# A nanobody against a zinc ribbon protein

The surface this nanobody covers combines loops and short helices, with nonpolar and aromatic side chains lying among charged ones. It belongs to the target, a zinc ribbon domain-containing protein from Methanosphaera sp.

Target sequence: MNICQSCSIPLYDKYKGTNKDASLSNEYCKYCYENGEFKEDRTLEEEIEHLIPMYIDDRDISEEEARVELRKILSPLKRWSKN

Starting nanobody: QVQLQESGGGLVQAGGSLRLSCAASGNLSSIVDYGWYRQAPGKERELVASIDRLDDTEYADSVKGRFTISRDNAKNTVYLQMNSLKPEDTAVYYCAALKLTMTLDIGGGTVEWAYWGQGTQVTVSS

Co-folded model of the target and the binder:
């Protein structure tokens, strides 16, 4: 199963974003990517901070532990690993 | 955690209208979609309508053109406007929320309809 290369959500057809030609993306989900462009212009650090409230909601960990774990999840993904 | 509370159900004559509301509370940061399901007696629960963070909607064929899902972000409330009601629409209607879960151990996130209201009865008489 492929995952979104921006936010790691599973890429069932229902969740796929769209390329510029309106075809389904095999790399990015509809929440991150539409018409060939990312919907939010964020750095990896900004994306990590954005995700902390969601990530810790059902976990017994600190925000610092969440940052470490989110970096491990996100940094290998295509959107964030370039550069 | 997320709590969902439905309201607006009741008895209505065929051809009439009802508007259901679903108030969401708690930590909503993991919610990617909201939906309305319904379950008639002796039938399986079925998805009626859904709306995502982008306001993209999907509808079951049986309600398309008659029902409209919408939301008010300021109130964290999702609505189902039901017009031209038929006896076949009689069911308990459930609000549901689709949760994204991220994890290191499995190599990515998962989504599931993890949160459910207790349901509101809609009865359409002819």
């Amino acid at each position: 199963m492929n995952i979104c290369q921006s936010c790691s959500i599973p890429l069932y057809d229902k969740y796929k974003g769209t390329n510029k030609d309106a075809s389904l993306s095999n790399e990015y989900c509809k929440y991150c990517y539409e018409n060939g462009e990312f919907k939010e212009d964020r750095t990896l650090e900004e994306e990590i901070e954005h995700l902390i409230p969601m990530y810790i909601d059902d976990r017994d960990i600190s925000e610092e532990e969440a940052r470490v774990e989110l970096r491990k999840i996100l940094s290998p993904l295509k959107r964030w690993s370039k550069n | 955690q997320v709590q969902l509370q439905e309201s607006g159900g009741g008895l209505v004559q065929a051809g009439g209208s009802l508007r259901l509301s679903c108030a969401a509370s708690g930590n909503l940061s993991s919610i990617v979609d909201y939906g309305w399901y319904r379950q008639a007696p002796g039938k399986e629960r079925e998805l009626v309508a859904s709306i995502d963070r982008l306001d993209d909607t999907e509808y079951a064929d049986s309600v398309k053109g008659r029902f409209t899902i919408s939301r008010d972000n300021a109130k964290n409330t999702v609505y189902l406007q039901m017009n031209s009601l038929k006896p076949e629409d009689t069911a308990v209607y459930y609000c549901a929320a689709l949760k994204l879960t991220m994890t290191l151990d499995i190599g990515g996130g998962t989504v599931e309809w993890a949160y459910w209201g207790q349901g509101t009865q809609v009865t359409v008489s002819s």

Residues are numbered sequentially along each chain, not by an antibody scheme. Every structure here, and every verdict on binding, is computed rather than measured. Each candidate makes one replacement in the template, meaning the best design so far, and is compared with it.

## 1. G109Q

Q: Does G109Q, in CDR3, strengthen binding to the target?

A: No, predicted binding gets weaker, and the template stays. The binder's Gly109 forms a backbone-to-backbone hydrogen bond with the target's Ser8. The glutamine variant cannot be placed with confidence, so its contacts are uncertain. Glutamine may be too long for such close quarters.

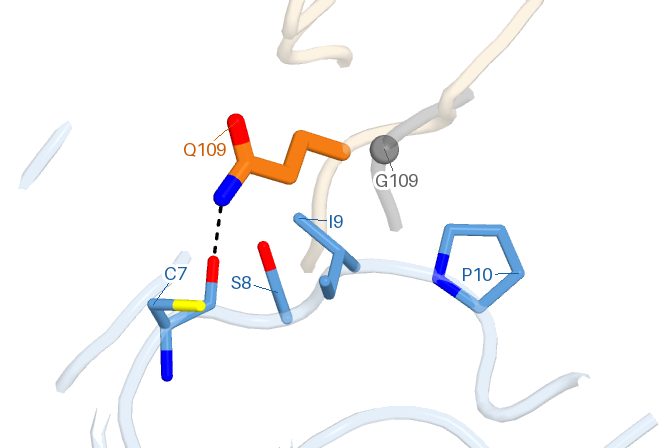
G109Q beside the target's Cys7, Ser8, Ile9 and Pro10, with the old side chain gray, the new one orange and target residues blue. In every panel, a dashed line is a polar contact in that particular model; the text goes by what most predictions agree on, which may be fewer bonds.

## 2. D33E

Q: With D33E in CDR1, does the binder become less sticky?

A: No, it is predicted to become stickier, and D33E joins the template. The binder's Asp33 hydrogen-bonds to the target's Tyr31, whereas the longer glutamate forms a salt bridge with the target's Lys14. CDR2 also adjusts: Asp52 and Leu54 gain contacts with the target's Tyr31, and Asp56 pairs with its Lys30. Some packing by the binder's Ser29 and Asp52 is lost, but the extra reach seems to outweigh that.

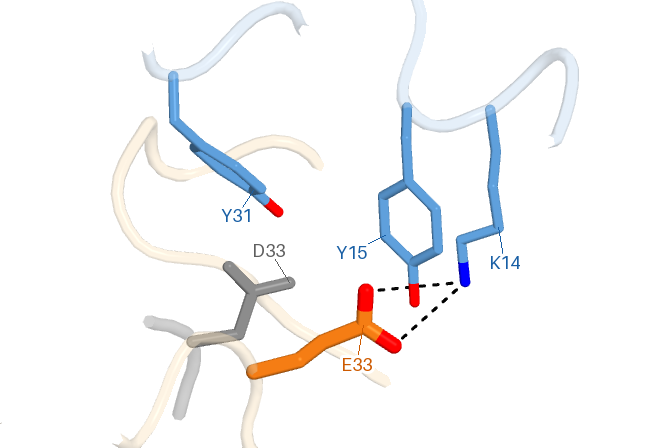
D33E with the target's Lys14, Tyr15 and Tyr31.

## 3. K99T

Q: Does the CDR3 variant K99T still hold onto the target as well as before?

A: No, its modelled hold is far weaker, so lysine stays. The binder's Lys99 forms a salt bridge with the target's Asp58, while short, neutral threonine makes no lasting contact. The binder's Met102 also loses the target's Leu70 and Ile73, and its Ser29 loses the target's Met54. The charge pair may help seat this whole region.

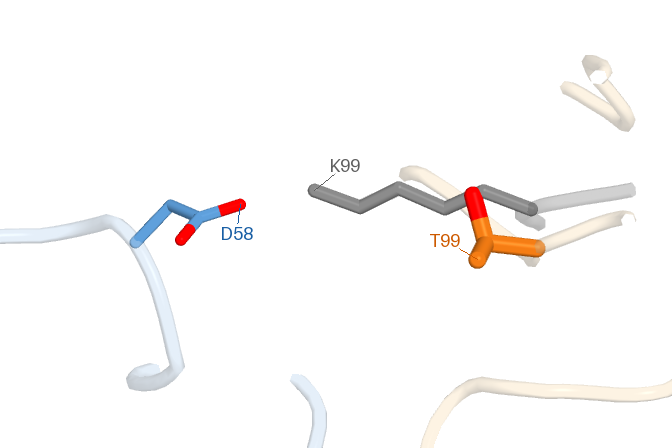
K99T with the target's Asp58.

## 4. T110A

Q: Does T110A, in CDR3, strengthen binding?

A: No, predicted binding stays about the same, and the template is unchanged. Threonine and alanine both merely graze the target's Pro10, so trimming the side chain appears to cost little.

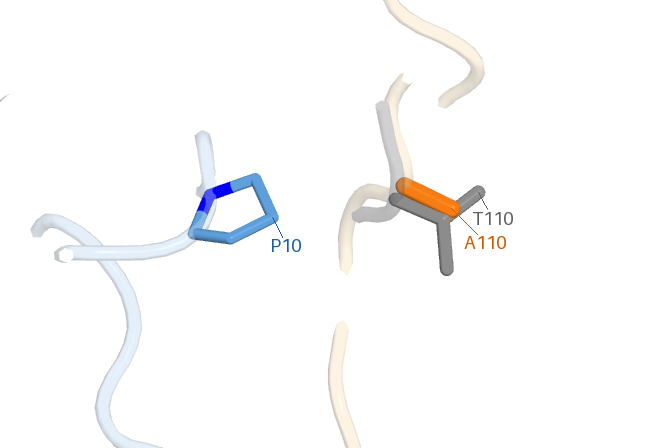
T110A with the target's Pro10.

## 5. G109S

Q: Does G109S, in CDR3, make the binder less sticky?

A: No, it is computed to be stickier, and G109S is carried forward. Like glycine, serine hydrogen-bonds to the backbone of the target's Ser8, but it adds another hydrogen bond to that residue and rests against it. A small hydroxyl side chain probably fits where the longer glutamine does not.

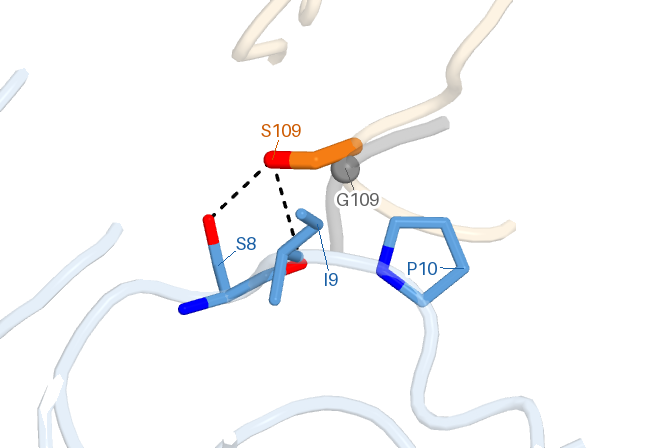
G109S with the target's Ser8, Ile9 and Pro10.

## 6. T103K

Q: Does the CDR3 variant T103K hold on as well as the template?

A: Yes, and even better by prediction, so T103K is kept. Both threonine and lysine only brush the target's Arg59 and Ile73, which leaves the gain unexplained by direct contacts. The binder's Leu100 does begin to lean on the target's Met54, perhaps reflecting a small shift of the loop.

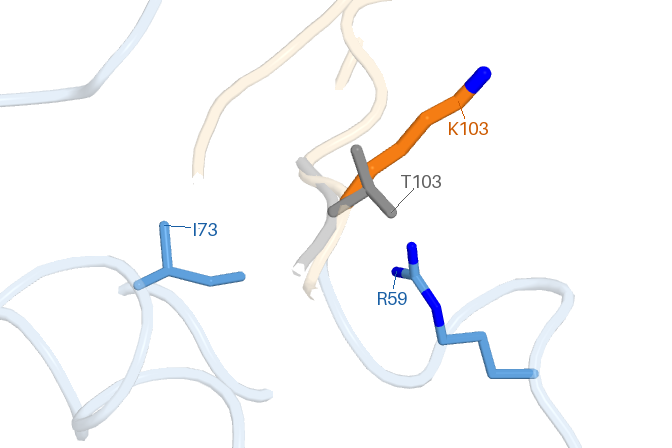
T103K with the target's Arg59 and Ile73.

## 7. M102L

Q: Does M102L, in CDR3, tighten binding?

A: No, binding is expected to weaken, and methionine stays. The binder's Met102 nestles among the target's Leu51, Met54, Tyr55, Leu70, Ile73 and Leu74. Leucine preserves the backbone hydrogen bond to the target's Arg59, but of that cluster it keeps only Met54 and Tyr55. Although also nonpolar, it is shorter and branched, and apparently fills the pocket less well.

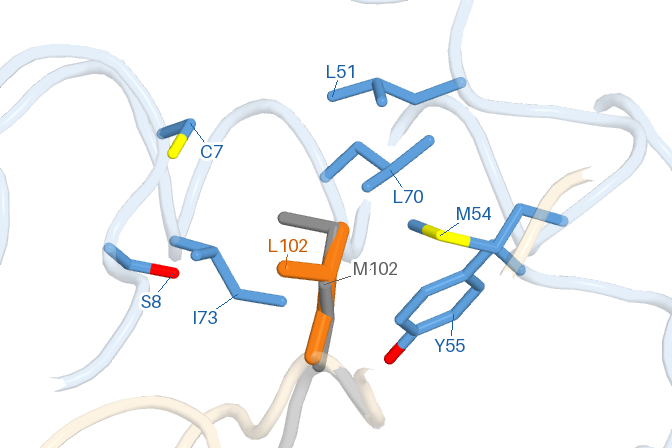
M102L with the target's Leu51, Met54, Tyr55, Leu70 and Ile73.

## 8. V111L

Q: With V111L in CDR3, is the binder less sticky?

A: No, the prediction is a stickier binder, and V111L enters the template. Valine here lies against the target's Ile9, while leucine reaches its Pro10 and Tyr15. The binder's Val32 also gains contact with the target's Tyr31. The larger nonpolar side chain likely covers the proline and tyrosine rings better.

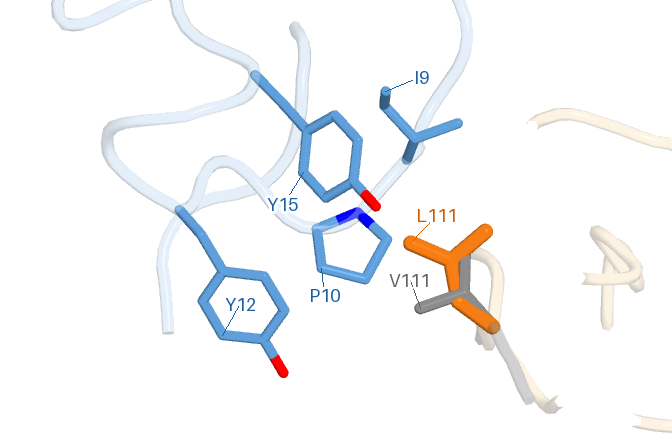
V111L with the target's Ile9, Pro10, Tyr12 and Tyr15.

## 9. L54Y

Q: Does the CDR2 variant L54Y keep its hold on the target?

A: No, it is predicted to hold on far less well, so leucine remains. The binder's Leu54 sits against the target's Lys30 and Tyr31. Tyrosine instead touches the target's Lys39 and hydrogen-bonds to its Glu40.

The binder's Glu33 then leaves the target's Lys14 and Tyr15 for Lys30 and Tyr31, and the binder's Asp52 loses its salt bridge to that Lys30. The bulky ring seems to push the binder into a less favorable position.

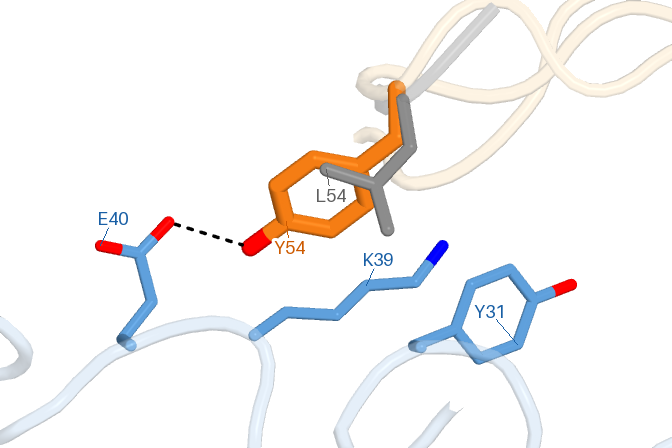
L54Y with the target's Tyr31, Lys39 and Glu40, the old binder overlaid on the new pose.

## 10. M102E

Q: Does M102E, in CDR3, strengthen binding?

A: No, computed binding gets much weaker, and the replacement is dropped. Glutamate keeps the backbone hydrogen bond to the target's Arg59 and touches its Tyr55 and Leu70, but gives up the rest of methionine's pocket. The binder's Ser29 also loses the target's Met54. Placing a charge among nonpolar residues probably adds a penalty beyond the poor fit seen with leucine.

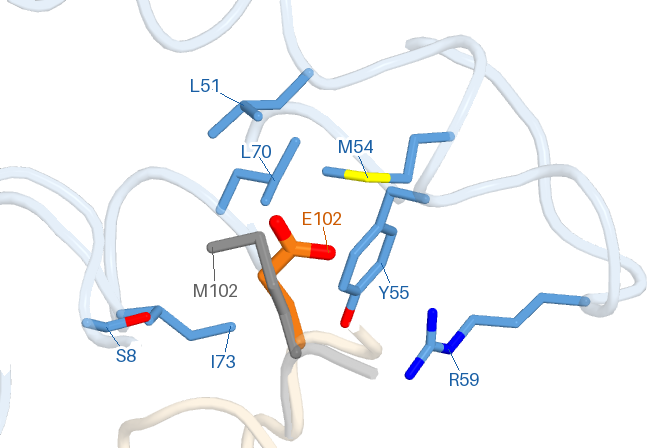
M102E with the target's Leu51, Met54, Tyr55, Arg59, Leu70 and Ile73.

## 11. E58D

Q: Does E58D, in CDR2, leave the binder less sticky?

A: No, it is modelled as about equally sticky, and the template stands. The binder's Glu58 forms a salt bridge with the target's Lys14, while the shorter aspartate finds no consistent partner. The bridge may be dispensable because the binder's Glu33 pairs with the same lysine.

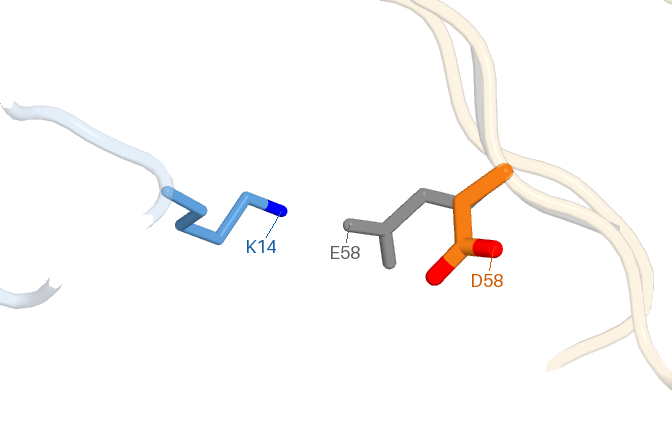
E58D with the target's Lys14.

## 12. L98P

Q: Does the CDR3 variant L98P still hold on as well as before?

A: No, the predicted hold is far poorer, and leucine is retained. The binder's Leu98 only skims the target's Tyr15, so proline's lack of a stable contact hardly explains the drop. In CDR1, however, Asn27 and Ser29 lose packing against the target's Asp57 and Met54, respectively. Proline restricts the backbone and lacks an amide hydrogen, so it may distort the base of CDR3 and the neighboring loop.

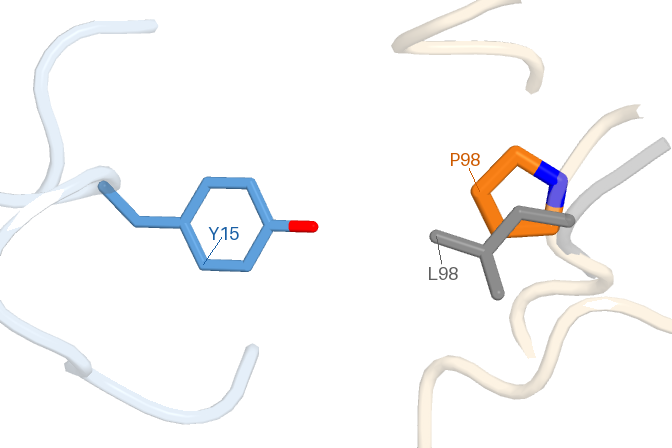
L98P with the target's Tyr15.

## 13. R53S

Q: Does R53S, in CDR2, improve binding?

A: No, binding is expected to stay about the same, so arginine remains. The binder's Arg53 lies against the target's Tyr31, which serine scarcely reaches. Elsewhere, the binder's Tyr115 gains a hydrogen bond to the target's Asp58. Either this compensates or the arginine contact matters little.

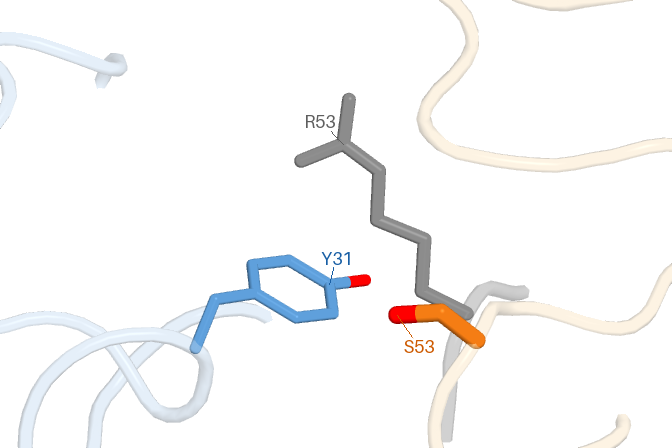
R53S with the target's Tyr31.

## 14. E33Y

Q: With E33Y in CDR1, does the binder lose stickiness?

A: No, predicted stickiness is about equal, and the template keeps glutamate. The binder's Glu33 forms a salt bridge with the target's Lys14 and a hydrogen bond with its Tyr15. Tyrosine packs against both instead. Reaching these residues, which the original aspartate does not, may matter more than carrying a charge.

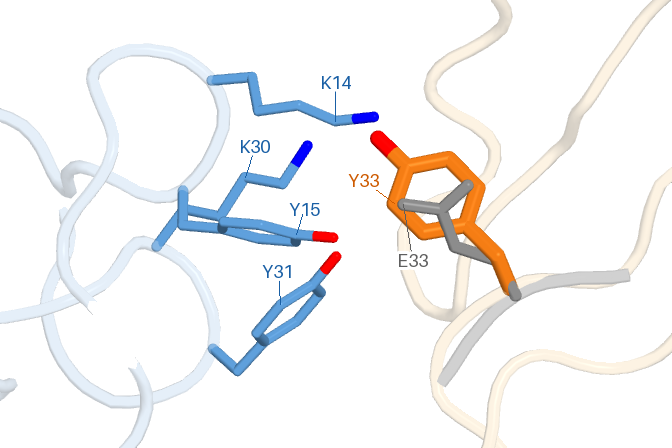
E33Y with the target's Lys14, Tyr15, Lys30 and Tyr31.

## 15. V32S

Q: Does the CDR1 variant V32S hold on as well as the template?

A: Yes, about as well in the model, and valine stays. The binder's Val32 rests on the target's Tyr31, while serine makes only glancing contact. CDR2 also covers that ring, which may make the valine expendable.

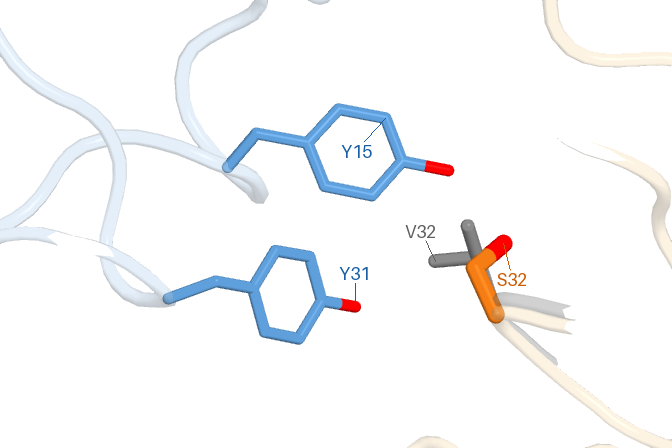
V32S with the target's Tyr15 and Tyr31.

## 16. D52E

Q: Does D52E, in CDR2, strengthen binding?

A: No, computed binding is roughly unchanged, and aspartate is kept. Both acids form a salt bridge with the target's Lys30, and both hydrogen-bond to and press against its Tyr31. Glutamate adds packing on that lysine, and the binder's Val32 and Leu111 gain contacts around the target's Ile9, without evident benefit. Either length seems to deliver the charge adequately.

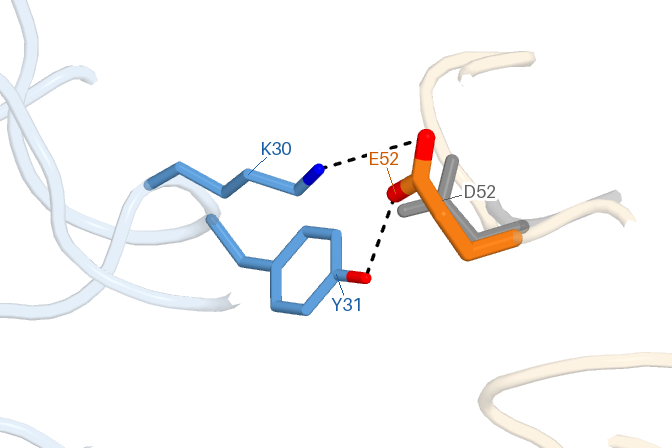
D52E with the target's Lys30 and Tyr31.

## 17. D56Y

Q: Does D56Y, in CDR2, make the binder less sticky?

A: Yes, it is predicted to be less sticky, and the replacement is set aside. The binder's Asp56 forms a salt bridge with the target's Lys30, whereas tyrosine only lies against that lysine. The binder's Leu54 gains contact with the target's Lys39, but packing apparently cannot make up for the lost charge pair.

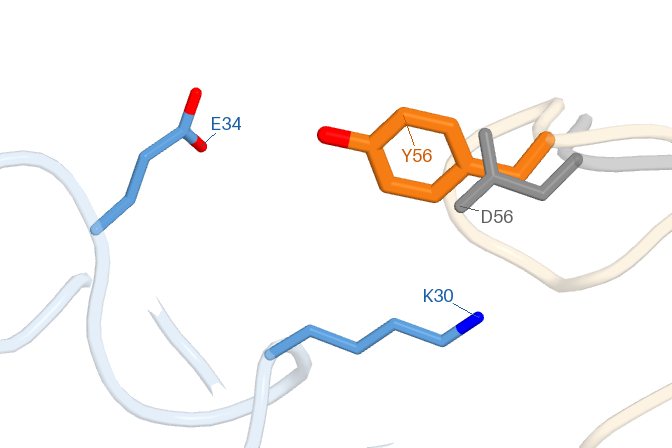
D56Y with the target's Lys30 and Glu34.

## 18. L54I

Q: Does the CDR2 variant L54I hold on as well as before?

A: Yes, its expected hold is about the same, and the template keeps leucine. Both isomers sit against the target's Lys30 and Tyr31. The site seems to accept a change in branching, though not the larger, more polar tyrosine.

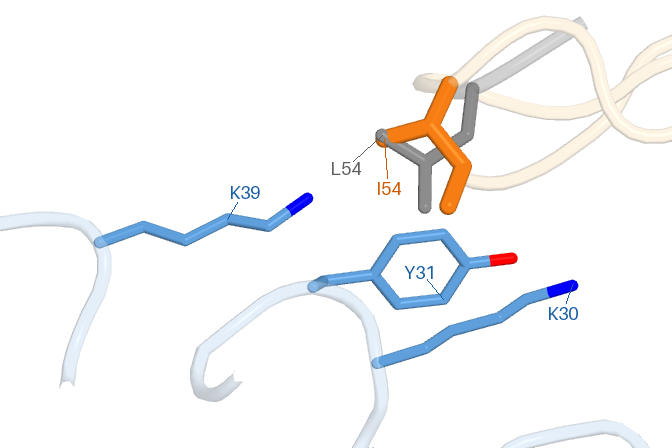
L54I with the target's Lys30, Tyr31 and Lys39.

## What this target wants from a binder

The best design carries D33E, T103K, G109S and V111L. It is predicted to bind far better than the starting nanobody, with a confidently modelled interface.

Final sequence: QVQLQESGGGLVQAGGSLRLSCAASGNLSSIVEYGWYRQAPGKERELVASIDRLDDTEYADSVKGRFTISRDNAKNTVYLQMNSLKPEDTAVYYCAALKLTMKLDIGGSTLEWAYWGQGTQVTVSS

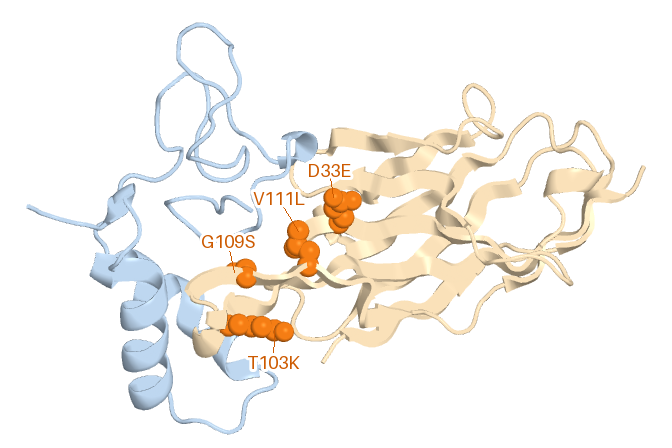
The whole final complex, with the target pale blue, the binder pale orange and the side chains that differ from the start as orange spheres.

In CDR3, the predictions favor the long, flexible, nonpolar Met102 in the pocket between the target's helices, and the positive Lys99 opposite the target's Asp58. They also favor a small hydrogen-bonding serine at binder position 109, beside the target's Ser8, and leucine at 111, over the target's Pro10 and Tyr15. Lysine at 103 helps for reasons that remain unclear.

In CDR1, they favor glutamate or tyrosine at 33, long enough to reach the target's Lys14 and Tyr15. In CDR2, the preference around the target's Lys30 and Tyr31 is for aspartate at 56 and leucine or isoleucine at 54, with either acid serving at 52. Binder positions 32, 53, 58 and 110 each tolerate the smaller residue tried.

The predictions weigh most heavily against a negative charge at binder position 102, threonine in place of Lys99, proline at 98 and tyrosine at 54. They also disfavor leucine at 102, glutamine at 109 and trading the acid at 56 for tyrosine.